# Designing a minibinder for a Herbiconiux winged helix-turn-helix protein

How does a small protein hold a surface crowded with arginines? Their charged tips can pair with acids and their long stems can lie against hydrophobic groups, but burying a charge costs it the company of water. This site, on a winged helix-turn-helix DNA-binding protein from Herbiconiux, mixes arginines with acids, glutamines and leucines.

Target: MTPELLALPAVQRALLSRSQRELADLHLRRDILRLDDEGLSQRTIAELVGLSQPEVSRRLKRRRLASFEESPREIILHRAVGDCTSEQMMQRLLAMRMTSSPPSADAAHDGAVSSSGNAAQLGQAFLDGLLTEKEYDQLRGQVKTVATGHS

Starting binder: MSSVSFLDALRAARAVLSPEEWIEFRFGLPGDEYYEELQQQMANYIYNGGELEEYLDEDDVEEYGPVLRRFAPRIRAELRRVFR

The structures and binding effects here, however plausible, are computed rather than measured. Each round edits the binder and compares it with the reference, the best design so far.

## The central loop and its partners

Q: Could R26->D with E33->M strengthen binding to the target?

A: No, predicted binding falls sharply. In the reference, R26 on helix 2 forms a salt bridge with target D128, and loop residue E33 hydrogen-bonds to target S71. The variant has no reliable placement on the target. An acid facing D128 is a plausible cause, but the edits are not separated.

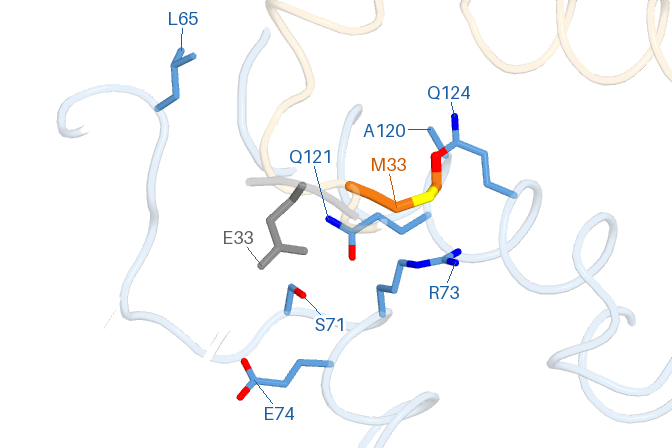
E33->M near target S71, R73 and E74, with the old side chain gray, the new one orange and target residues blue. Only one of the repeated predictions is pictured each time, with dashes for its possible hydrogen bonds; a bond that most other predictions lack is treated as absent in the text.

Q: How should we categorise L29->F: affinity-enhancing, affinity-reducing or neutral?

A: Neutral, by prediction. The binder shifts on the target, but neither side chain at this loop position makes a lasting contact.

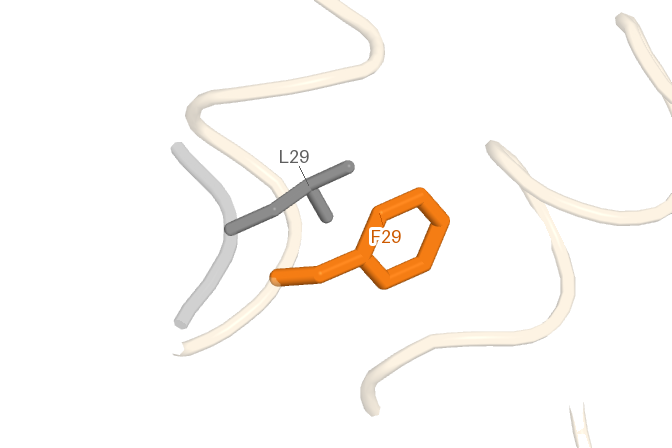
L29->F, with no target residue near enough to draw.

Q: Is Y35->R with E63->Q a gain or a loss for binding?

A: Seemingly a wash, as modelled. Loop residue Y35 hydrogen-bonds to target R29 and rests against R29 and R62. Arginine instead hydrogen-bonds to target Q124, while lying near the like-charged R73. On helix 4, Q63 gives up the salt bridge to target R58. Gains and losses may cancel.

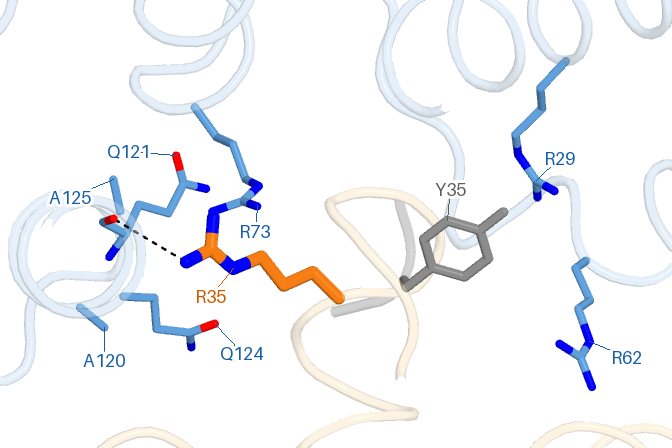
Y35->R among target R29, R62, R73 and Q124.

Q: Is Y35->M with D57->Q a downgrade from the reference?

A: No, the prediction is essentially a lateral move. Methionine only grazes target R62, and Q57, in a later loop, loses the salt bridge to target K61. Neither the tyrosine nor that bridge appears essential.

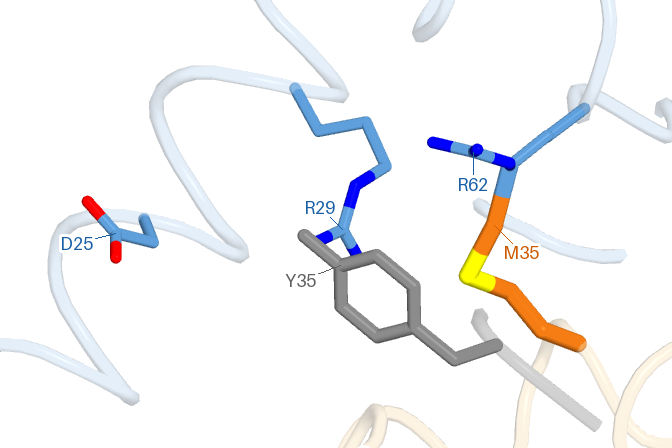
Y35->M near target D25, R29 and R62.

## Where the loop meets helices 2 and 3

Q: Is there any binding benefit from G31->K with E37->M?

A: Yes, a predicted benefit. G31 offers a backbone hydrogen bond to target R73, whereas lysine lays its long side chain against target E22 and R73. On helix 3, E37 has no lasting partner, but methionine rests on target R64. Either added surface could help, and both edits enter the reference.

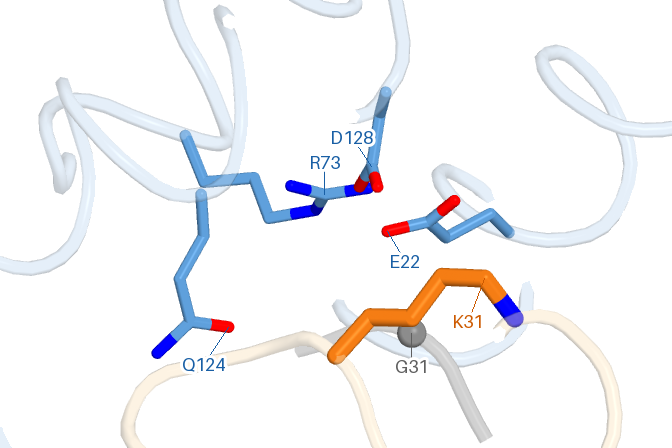
G31->K beside target E22 and R73.

Q: Does F27->W with Q41->D improve recognition of the target?

A: Yes, predicted recognition improves. Both rings at position 27 on helix 2 lie against target R18, and the broader tryptophan may cover the arginine better. Position 41 on helix 3 makes no lasting contact either way, though an acid could suit this positive surface from a distance. The credit cannot be divided, and both edits are carried forward.

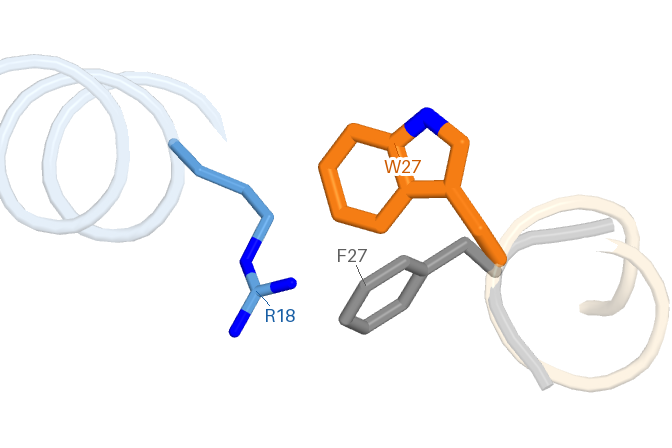
F27->W beside target R18.

Q: Could W27->F with K31->Q boost binding?

A: No, binding is predicted to weaken. Phenylalanine still meets target R18. Glutamine keeps contact with target E22 but trades packing against R73 for a backbone hydrogen bond. Binder D32 and L38 also lose their contacts with target L26 and R62, respectively. This supports keeping W27 and K31, without showing which matters more.

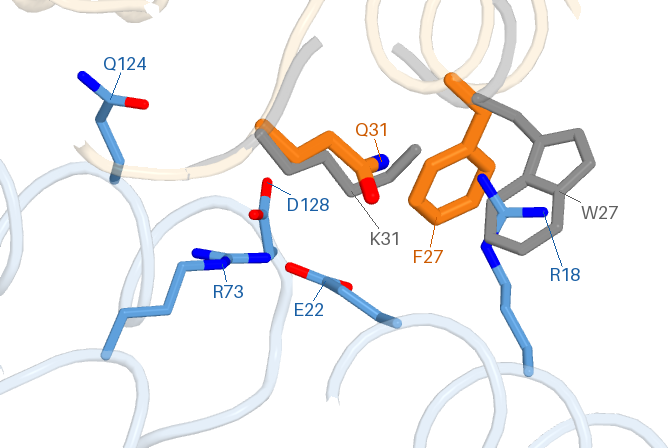
K31->Q and W27->F near target R18, E22 and R73.

Q: Where does E33->K with E36->D fall: affinity-enhancing, affinity-reducing or neutral?

A: It is computed to be neutral. Lysine gives up the hydrogen bond to target S71 but finds others, to N118 and the backbone of S114. On helix 3, D36 keeps the salt bridge to target R64. The binder shifts and its D32 loses the bridge to target R29, perhaps offsetting the new bonds.

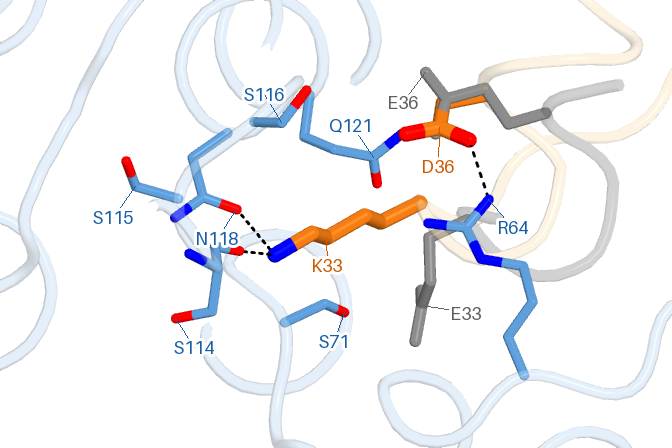
E33->K and E36->D near target R64, S71, S114 and N118.

## The outer helices and the loop between them

Q: Would you call L10->I with D32->E a gain or a loss?

A: Seemingly a large loss, in the prediction. On helix 1, isoleucine still meets target Q124 and L127, and the longer acid at 32 still pairs with target R29, though it leaves L26. Binder R11, W22 and Y34 lose contacts with target Y136, L127 and L33, respectively. Both edits preserve chemistry but alter shape, so either may upset a close fit.

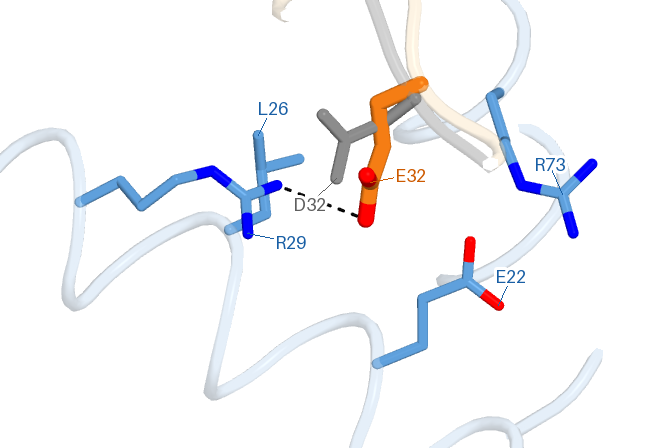
D32->E near target E22, L26, R29 and R73.

Q: Should R76->L count as a downgrade?

A: No, it is modelled as a lateral move. Neither residue at this helix 4 position holds the target, and the contacts that come and go elsewhere make no evident net difference.

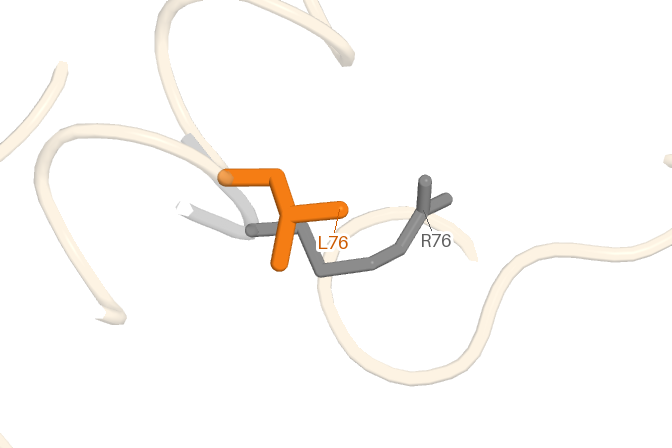
R76->L, with no target residue within drawing range.

Q: Does E33->R bring any binding benefit?

A: No benefit and no harm are predicted. Like lysine, arginine stays against target S71 and moves its hydrogen bonding to N118. Position 33 seems to accept long polar side chains of either charge.

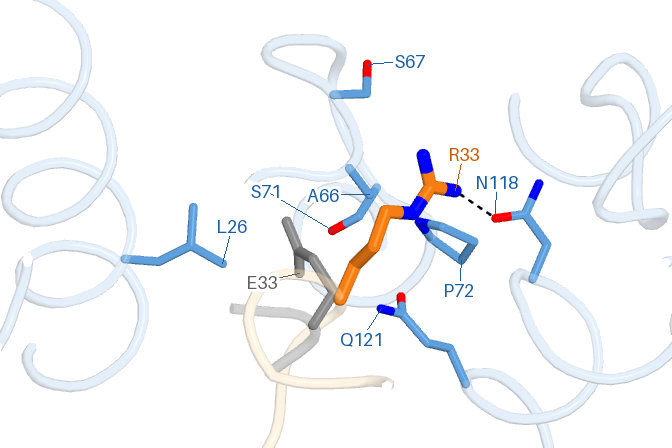
E33->R near target S71, N118 and Q121.

Q: Does L7->M improve recognition?

A: No, predicted recognition worsens. On helix 1, leucine lies against target G123 and Q124. Methionine reaches L127 as well, but binder R11 loses its hydrogen bond to target Y136. Touching more residues need not mean fitting better, and the flexible methionine may seat this helix less well.

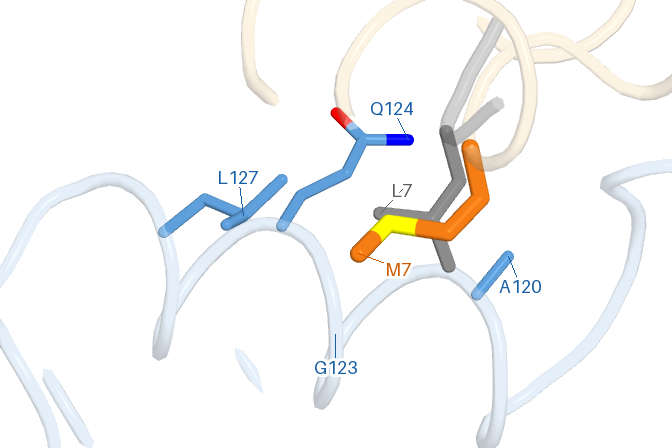
L7->M beside target G123, Q124 and L127.

Q: Could E36->T with D60->R strengthen binding?

A: No, it is expected to reduce binding. Threonine loses the salt bridge to target R64. On helix 4, D60 pairs with target R58 and R62, whereas arginine finds target E55 but crowds the like-charged R58, and the binder shifts. Since E36 loses its bridge harmlessly in other rounds, the charge reversal is the likelier cause, though it is not isolated.

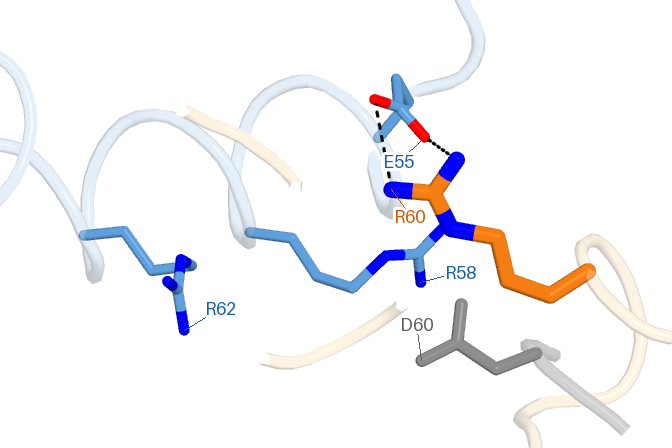
D60->R among target E55, R58 and R62.

## Helix 3 and the loop leading into it

Q: Is Q39->D affinity-enhancing, affinity-reducing or neutral?

A: Strongly affinity-reducing, by prediction. Both residues hydrogen-bond to target Q124, so that contact alone does not explain it. Binder D32, E36 and L38 lose contacts with target L26, R64 and R62, respectively. The shorter side chain may pull helix 3 out of place, or its charge may be costly to bury.

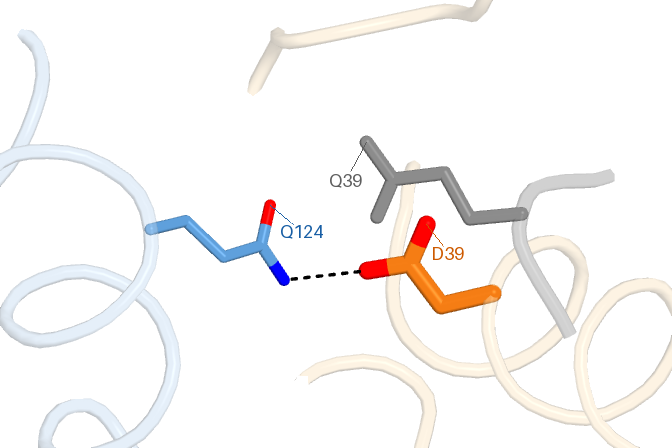
Q39->D beside target Q124.

Q: And is Y35->D a gain or a loss?

A: Seemingly a gain, as computed. Aspartate replaces the tyrosine's packing and hydrogen bond with a salt bridge to target R29, and binder Y34 gains a hydrogen bond to the backbone of target S67. Variants with arginine or methionine here only hold level, suggesting that negative charge is worth more than bulk. This edit joins the reference.

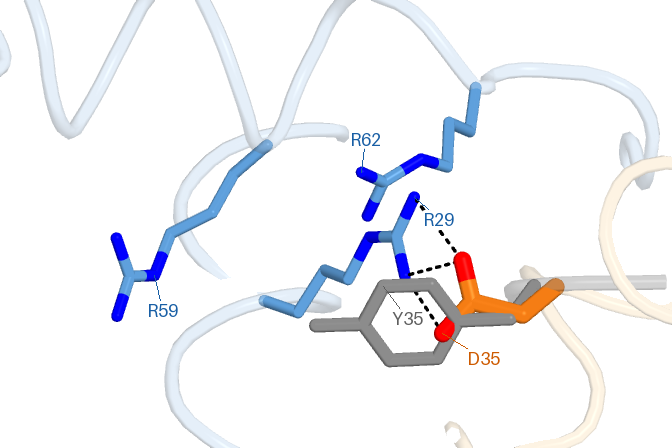
Y35->D near target R29, R59 and R62.

Q: Is E33->G with M37->Y a downgrade?

A: Yes, a predicted downgrade. In this reference, E33 pairs with target R30 and hydrogen-bonds to S71, while glycine only brushes target R73 and Q121. Tyrosine lies against target L65 instead of R64. The binder shifts, and its D32 and Y34 lose contacts. A looser loop or the bulky ring could be responsible.

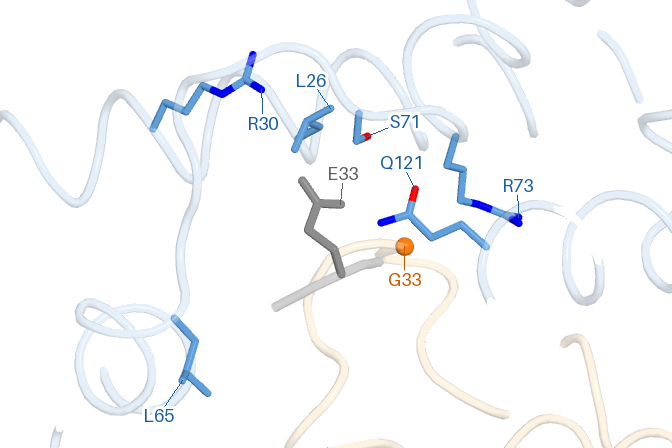
E33->G near target R30, S71, R73 and Q121.

## What the interface asks of a binder

The best design overall carries F27->W, G31->K, Y35->D, E37->M and Q41->D. It is predicted to bind far better than the start, with a confidently modelled interface.

Final binder: MSSVSFLDALRAARAVLSPEEWIEFRWGLPKDEYDEMLQQDMANYIYNGGELEEYLDEDDVEEYGPVLRRFAPRIRAELRRVFR

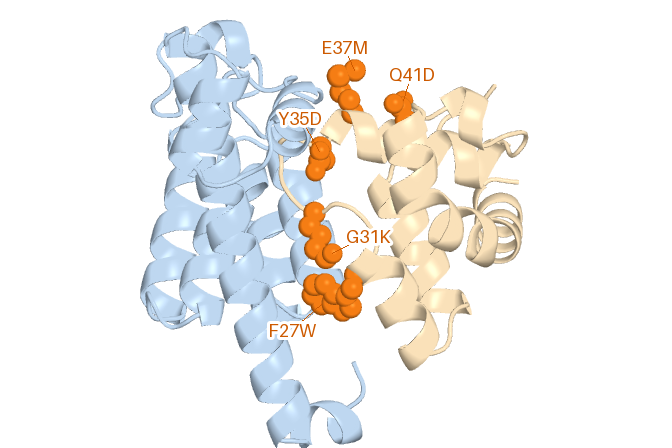
The final complex, with the target pale blue, the binder pale orange and side chains that differ from the start as orange spheres.

The predictions favor acids placed directly against the target's basic residues: binder D32 and D35 at target R29, and binder D60 at target R58 and R62. The outlying acids at binder 57 and 63 seem more dispensable. Long side chains and rings also suit the target's arginines, with binder W27 on R18, K31 on R73, M37 on R64 and L38 on R62, although the evidence for the first three comes from paired edits.

Around target Q124 and L127, the predictions favor keeping the binder's hydrophobic F6, L7, L10 and W22, along with neutral Q39 for hydrogen bonding and positive R26 facing target D128. Binder position 33 accepts a long polar side chain, while 29 and 76 tolerate the edits tried.

They disfavor adding acid indiscriminately, as at binder 39, and trading leucine for methionine at 7. Paired edits also warn against reversing charge at 26 or 60, reshaping 10 and 32, and combining glycine at 33 with tyrosine at 37.